The starting design was an 87-residue helical minibinder that lay across the strands of its target, large ribosomal subunit protein bL17 from Thioalkalivibrio sulfidiphilus. Every structure and binding effect described here was computed, not measured.

Target sequence: MRHRNSGRQLSRNSAHRKATLQNMTASLFRHEVIKTTLPKAKELRRVAEPLITLAKVDNVHKRRVAFARLRDKEMVGKLFQELGPRYQTRPGGYMRILKCGNRPGDNAPMAFVELVDRPELTEEAPAVESAKEE

Starting binder: SEEDKEEIREIIRVSRYMRAFDAPDDKELRRLMRRLIRALRRYLRGEEDADDVIKEFRKLIRKLKKKGDEMLYNYYKDALKKFKRMQ

Computed backbone of the complex, before any changes:
Amino acid sequence: MRHRNSGRQLSRNSAHRKATLQNMTASLFRHEVIKTTLPKAKELRRVAEPLITLAKVDNVHKRRVAFARLRDKEMVGKLFQELGPRYQTRPGGYMRILKCGNRPGDNAPMAFVELVDRPELTEEAPAVESAKEE
Amino acid sequence: SEEDKEEIREIIRVSRYMRAFDAPDDKELRRLMRRLIRALRRYLRGEEDADDVIKEFRKLIRKLKKKGDEMLYNYYKDALKKFKRMQ
């Protein structure tokens, strides 16, 4: 099963993708809206929504699990202190993906990813520059 | 219909984000986007005619065409088509 076991190449790509998703997830929790490609937005949803579900119950075990996935102590704090309580009564679907056209050059499909039920005071904050894709 | 209203809410949401992310340094573009967002919100409240919303769409689309912003231009052309079909 040689192609299955080209693990060094796949492991390196997998680690890079994991780090990218960790950074994007932290950016989403920090800014509550980011802009990325549509495929990455879908992957981000799969990572971020279970974390919000996890944060509905705040204990040491769950904070450790969240830190292992986020690697960002400040955003683990926000996740459990703000996001978990905010979505306590929502069974899922904490994020919305908004298609916003294709990027010039490579024609990559782009989307905004936002947390739903954001405070009404969140105006046009330019909060997503940190969500730039690498 | 509720589906139509939700589509309009999505246009508003995307426009707010595009205004922040894609037009940070263009005062005229930012103003035109704000006017469209306001017109769409007023339309959802029954306080704005469809023709006035269409005018704001067209002003924005003309600006985007002159600027050469392909992504935003194509988005708002499609959004205008969707809005007209609701009428």
């Amino acid at each position: 099963m040689r192609h299955r076991n080209s693990g060094r190449q796949l492991s390196r790509n997998s680690a890079h993708r994991k780090a990218t998703l960790q950074n994007m997830t932290a950016s989403l929790f920090r800014h509550e809206v980011i802009k990325t490609t549509l495929p990455k937005a879908k992957e981000l949803r799969r990572v971020a929504e279970p974390l919000i579900t996890l944060a509905k119950v705040d204990n040491v075990h769950k904070r450790r699990v969240a830190f292992a996935r986020l690697r960002d102590k400040e955003m683990v704090g926000k996740l459990f202190q703000e996001l978990g309580p905010r979505y306590q009564t929502r069974p899922g679907g904490y994020m919305r993906i908004l298609k916003c056209g294709n990027r010039p050059g490579d024609n990559a499909p782009m989307a905004f990813v936002e947390l739903v039920d954001r405070p009404e005071l969140t105006e046009e904050a330019p909060a997503v520059e940190s969500a730039k894709e690498e | 219909s509720e589906e139509d209203k939700e589509e309009i809410r999505e246009i508003i949401r995307v426009s707010r984000y595009m205004r922040a992310f894609d037009a940070p340094d263009d005062k005229e573009l930012r103003r035109l986007m704000r006017r469209l967002i306001r017109a769409l919100r007023r339309y959802l409240r029954g306080e704005e005619d469809a023709d006035d919303v269409i005018k704001e769409f067209r002003k924005l689309i003309r600006k985007l065409k002159k600027k050469g912003d392909e992504m935003l231009y194509n988005y708002y052309k499609d959004a205008l088509k969707k809005f007209k079909r609701m009428q």

Along the binder's helix 1, Glu10, Arg13 and Val14 rested on target Leu98, while Tyr17, Met18 and Phe21 gathered around target Phe112. Binder Arg13 and Asp22 formed salt bridges with target Glu114 and Lys35, respectively. From helix 4, Met71 reached target Gly101 and Asn102, and Tyr75 met target Cys100.

The first round tried Y17K+R34Y. Binder Tyr17 had lain against target Val33, Leu98 and Phe112 and hydrogen-bonded to Glu114 and Arg118; Arg34, in binder helix 2, had no stable partner. Following these mutations, the target was predicted to be bound about as well as by the starting design, which remained the lead. Lys17 kept the packing and formed a salt bridge with Glu114, perhaps offsetting repulsion from Arg118. Tyr34 only grazed target Glu124.

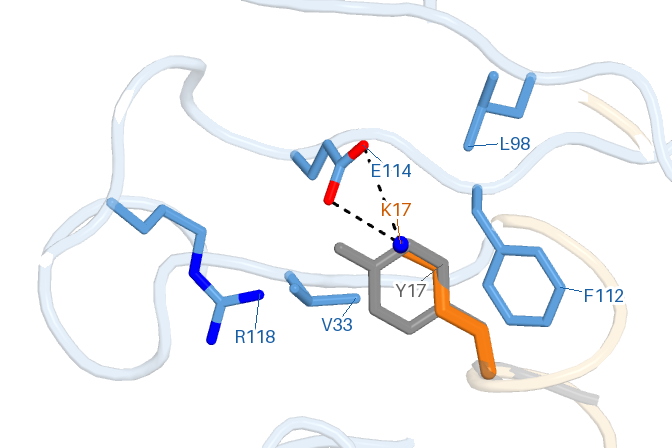
Y17K beside target Val33, Leu98, Phe112, Glu114 and Arg118, with the old side chain gray, the new one orange and target residues blue. Dashes in these pictures mark polar contacts in a single prediction; the discussion ignores those that don't recur across predictions.

Next came M18F+D49S. Binder Met18 had touched target Cys100 and Phe112, while Asp49 lay in a binder loop outside the interface. The predicted effect was to improve binding, and the variant became the current lead. Phe18 met the same partners, Ser49 stayed unengaged, and binder Met71 now reached Cys100. A rigid aromatic ring may fill this nonpolar patch better, although neither mutation was tested alone.

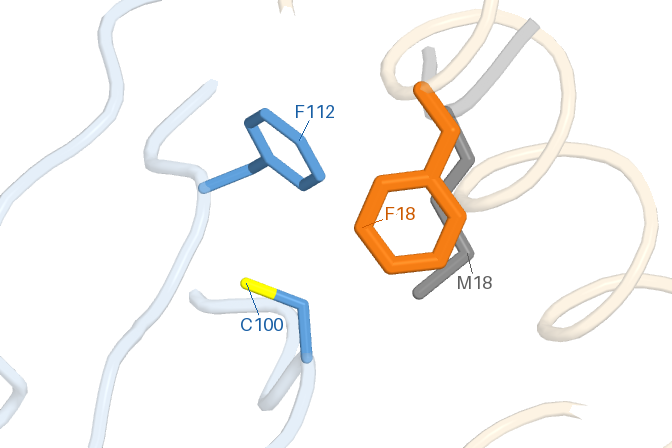
M18F with target Cys100 and Phe112.

Round three made I12V+A20G in helix 1, where Ile12 had no lasting target contact and Ala20 brushed target Val128. The prediction marked this as probably neutral, and the lead stood. Neither new residue engaged the target, suggesting that these side chains contributed little directly.

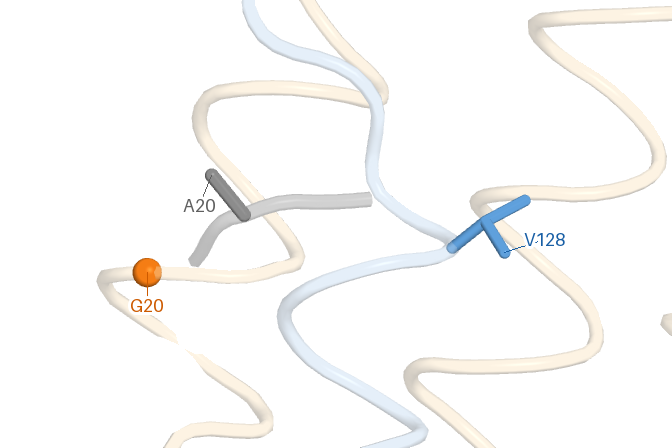
A20G with target Val128.

A20G+M71Y followed. Binder Ala20 had skimmed target Val128, and Met71 had leaned on target Cys100, Gly101, Asn102, Pro104 and Met110. The variant was expected to bind far more tightly than the current lead, and replaced it. In a shifted pose, Tyr71 lay along target Cys100 through Pro104 and against Lys35, hydrogen-bonding to Lys35 and the Cys100 backbone. Gly20 made no steady contact and had already appeared in a neutral pair, so the likelier cause was tyrosine's broad ring and anchoring hydroxyl.

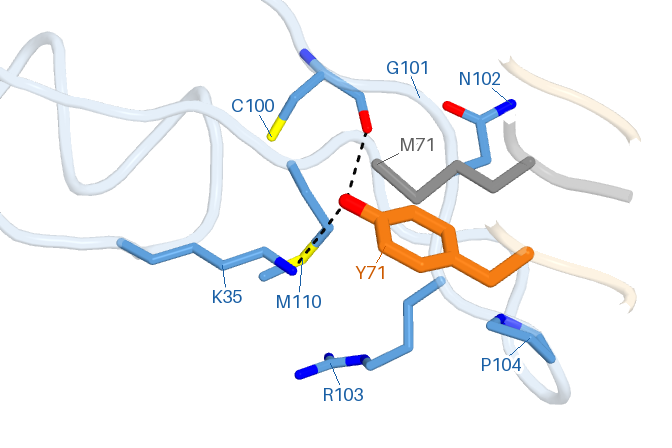
M71Y with target Lys35, Cys100 through Pro104, and Met110.

Round five tested S15V+Y17R. Binder Ser15 had been free of the target, whereas Tyr17 spanned target Val33, Leu98, Phe112, Glu114 and Arg118. Modelled binding was diminished, and the pair was dropped. The pose moved, with Val15 still unengaged. Arg17 paired with Glu114 but sat near the positive Arg118 and left Leu98. Since lysine had been tolerated here, lost packing seemed a better explanation than charge alone.

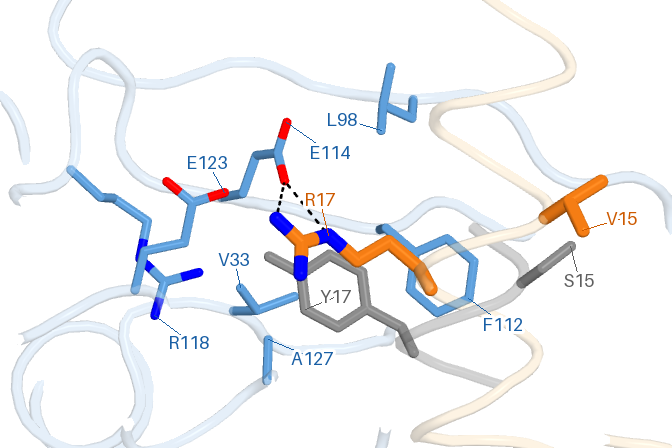
Y17R and S15V with target residues including Val33, Leu98, Phe112, Glu114 and Arg118.

E48D+Y71D changed Glu48, a binder loop residue without a target partner, and the tyrosine bridging target Lys35 and the Cys100 to Pro104 stretch. Afterward the target was predicted to be bound far worse than by the current lead, which was kept. Asp48 remained uninvolved, and Asp71 touched only Pro104. The short carboxylate probably could not replace the ring's surface or reach its hydrogen-bond partners.

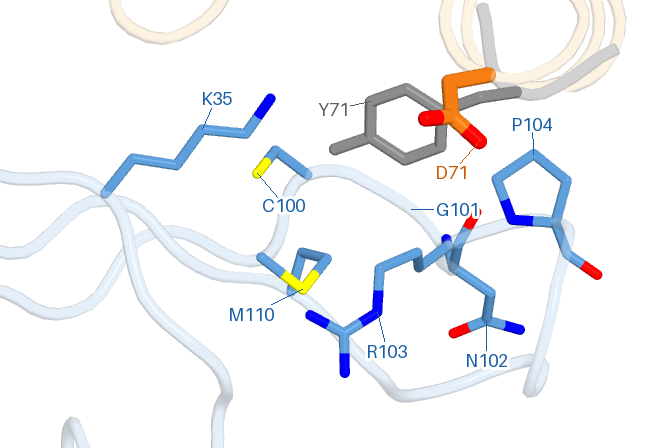
Y71D with target Lys35, Cys100 through Pro104, and Met110.

Round seven introduced R13Q+F21M. Binder Arg13 had rested on target Leu98 near the like-charged Arg96, and Phe21 had covered target Val33, Ile34, Lys35 and Phe112. The computed effect was to reduce binding, so the lead held. Gln13 kept Leu98 and hydrogen-bonded to target Glu114, but Met21 lost Ile34 and Lys35. That smaller footprint was a plausible cause, though the mutations were not separated.

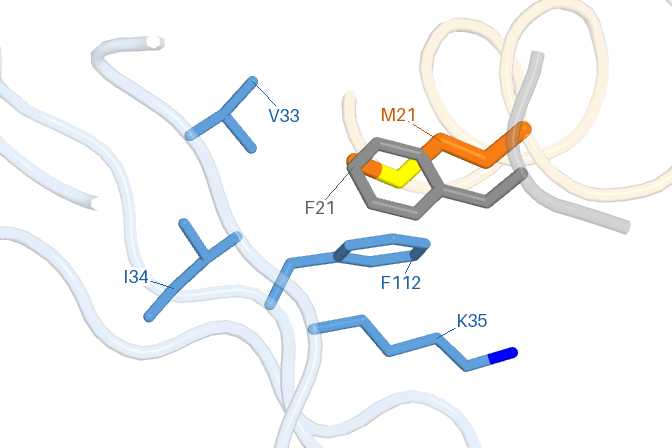
F21M with target Val33, Ile34, Lys35 and Phe112.

Then came E10W+Y71I. Binder Glu10 had touched target Leu98 and hydrogen-bonded to the Lys99 backbone, while Tyr71 held target Lys35 and Cys100 through Pro104. The prediction marked this as probably a far worse binder, and it was set aside. No reliable placement emerged, so contacts could not show which mutation was responsible.

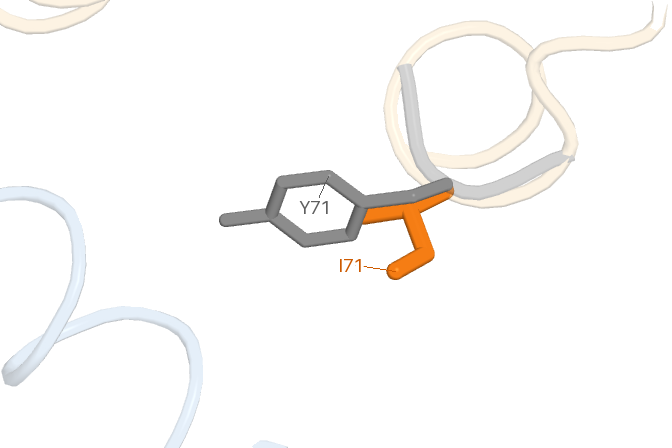
Y71I, with the previous binder laid onto the new pose.

R13E+R34H replaced binder Arg13, beside target Arg96 and Leu98, and Arg34, which by now formed a salt bridge with target Glu133. The variant was expected to bind about as tightly as the current lead and was not adopted. Glu13 exchanged one like-charged neighbour for another, target Glu114, while His34 hydrogen-bonded to target Glu124. These trades may have roughly cancelled.

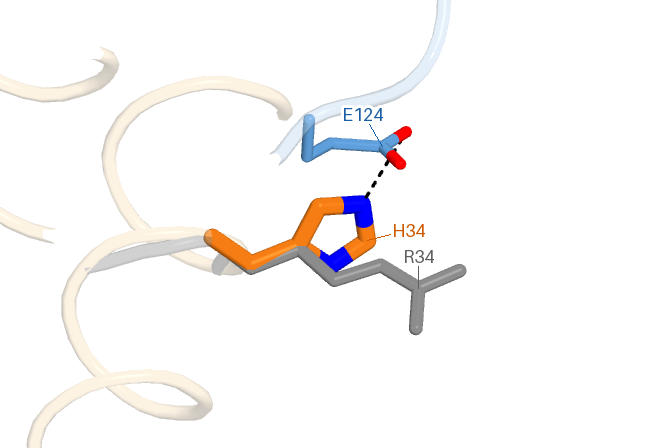
R34H with target Glu124, the previous binder laid onto the new pose.

Round ten made F18Q+Y71E. Binder Phe18 had sat on target Cys100 and Phe112, with Tyr71 along target Lys35 and Cys100 through Pro104. Predicted binding was greatly diminished, leaving the lead in place. Gln18 lost Cys100, and Glu71 kept Asn102 and Pro104 while pairing with Lys35. The salt bridge apparently could not compensate for removing both aromatic rings.

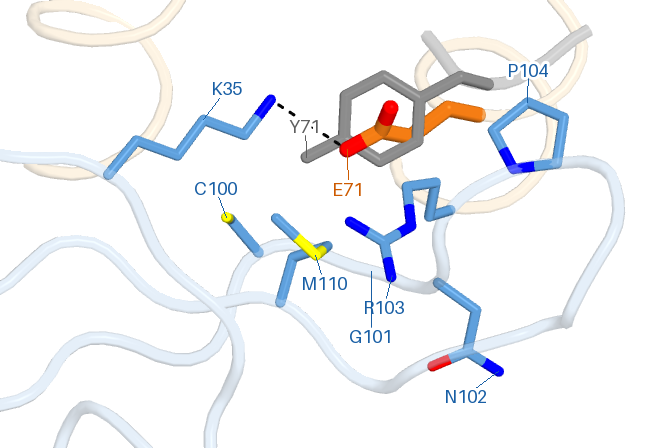
Y71E with target Lys35, Cys100 through Pro104, and Met110.

R31H+R34K altered helix 2, whose Arg31 and Arg34 had paired with target Glu134 and Glu133. Following the change, the target was predicted to be bound about as well as by the current lead, which stayed. Neither replacement held a steady contact. Salt bridges to the target's acidic tail seemed dispensable or interchangeable, as another appeared between binder Arg9 and target Glu124.

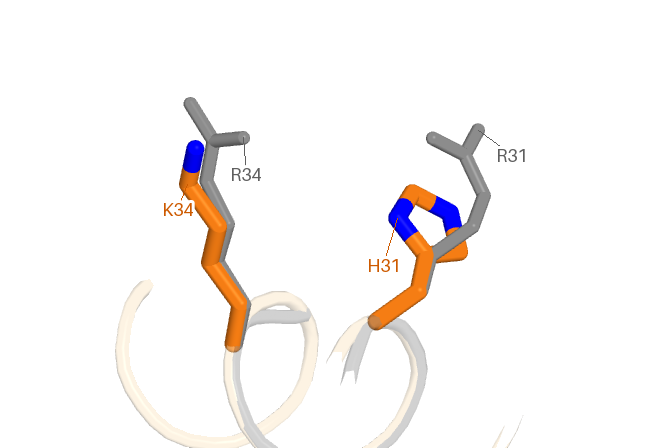
R31H and R34K, with the previous binder laid onto the new pose.

Y17H+Y71M exchanged the binder tyrosines that had hydrogen-bonded to target Glu114 and Arg118, and to Lys35 and Cys100, respectively. Its modelled effect was to reduce binding slightly, and it was not kept. His17 retained the Glu114 bond but lost Leu98 and Arg118, while Met71 touched only target Asn102 and Pro104. Thinner packing probably cost something, but the contacts did not explain why the loss was so small.

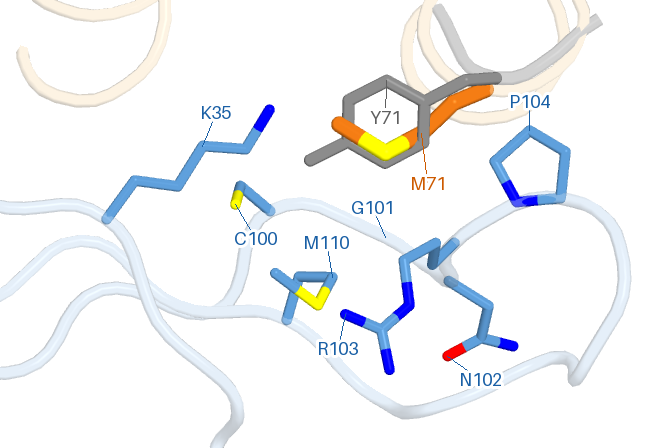
Y71M with target Lys35, Cys100 through Pro104, and Met110.

Round thirteen tried R31Y+Y75W. Binder Arg31 had paired with target Glu134, and Tyr75 had rested on target Cys100. The calculation labelled this a probably much poorer binder, and the lead was unchanged. The complex could not be modelled with confidence. Because Arg31 had been replaced before without penalty, crowding by tryptophan was a reasonable suspicion, though Tyr31 could not be cleared.

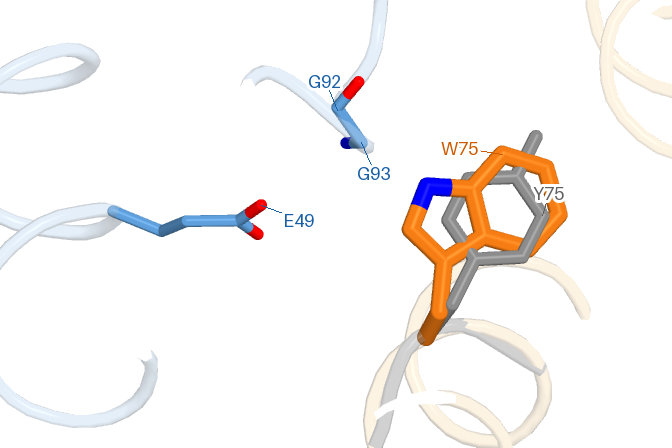
Y75W with target Glu49, Gly92 and Gly93, the previous binder laid onto the new pose.

I11M+R16Y returned to helix 1, where Ile11 had no stable target partner and Arg16 just reached target Glu124. The variant was expected to bind slightly more tightly than the current lead, and succeeded it. The pose shifted, Met11 stayed out of contact, and binder Arg34 lost its salt bridge. Tyr16 settled against target Val128, a nonpolar contact that may have helped, although it was not tested separately.

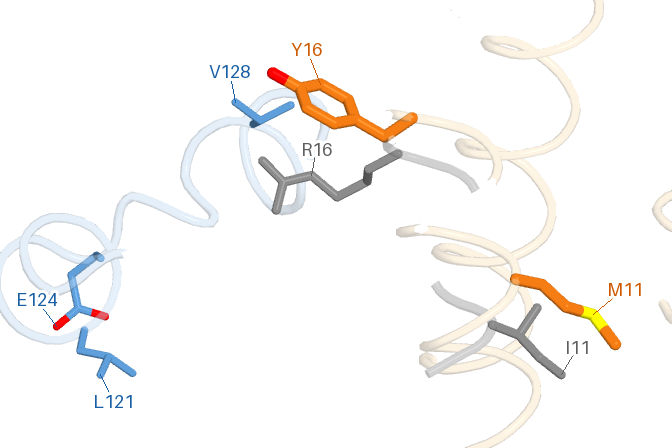
R16Y and I11M with target Leu121, Glu124 and Val128.

This variant was the best overall. It carried I11M+R16Y+M18F+A20G+D49S+M71Y, had a confidently modelled interface, and was predicted to bind far better than the start.

Final binder: SEEDKEEIREMIRVSYYFRGFDAPDDKELRRLMRRLIRALRRYLRGEESADDVIKEFRKLIRKLKKKGDEYLYNYYKDALKKFKRMQ

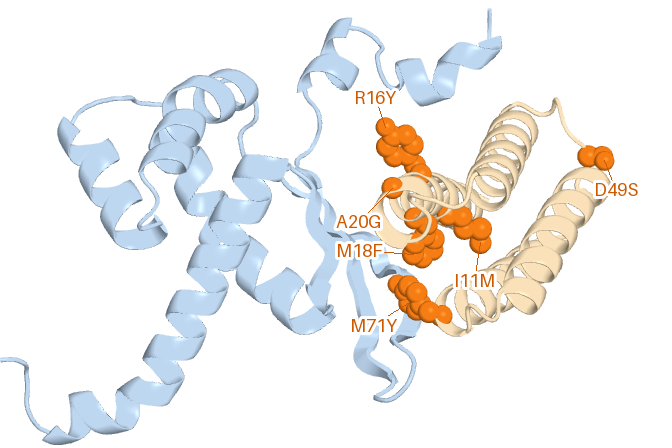
The final complex, with the target pale blue, the binder pale orange and side chains that differ from the start as orange spheres.

Against this target, the predictions favored aromatic side chains laid over the strand surface formed by Val33, Leu98, Cys100 and Phe112. On the binder, that meant phenylalanine at 18 and 21 and, at 17, a residue such as tyrosine or lysine that reached both target Leu98 and Glu114. They favored tyrosine at 71, covering target Cys100 through Pro104 while hydrogen-bonding to Lys35 and the Cys100 backbone, with binder Tyr75 alongside. Binder Asp22 paired with Lys35 but was never varied, and a ring at 16 may have added a little.

The changes to avoid, all judged in pairs, were acidic residues at 71, arginine at 17, loss of the rings at 18 or 21, and the combinations E10W+Y71I and R31Y+Y75W. Rearranging salt bridges to the target's acidic tail made little predicted difference.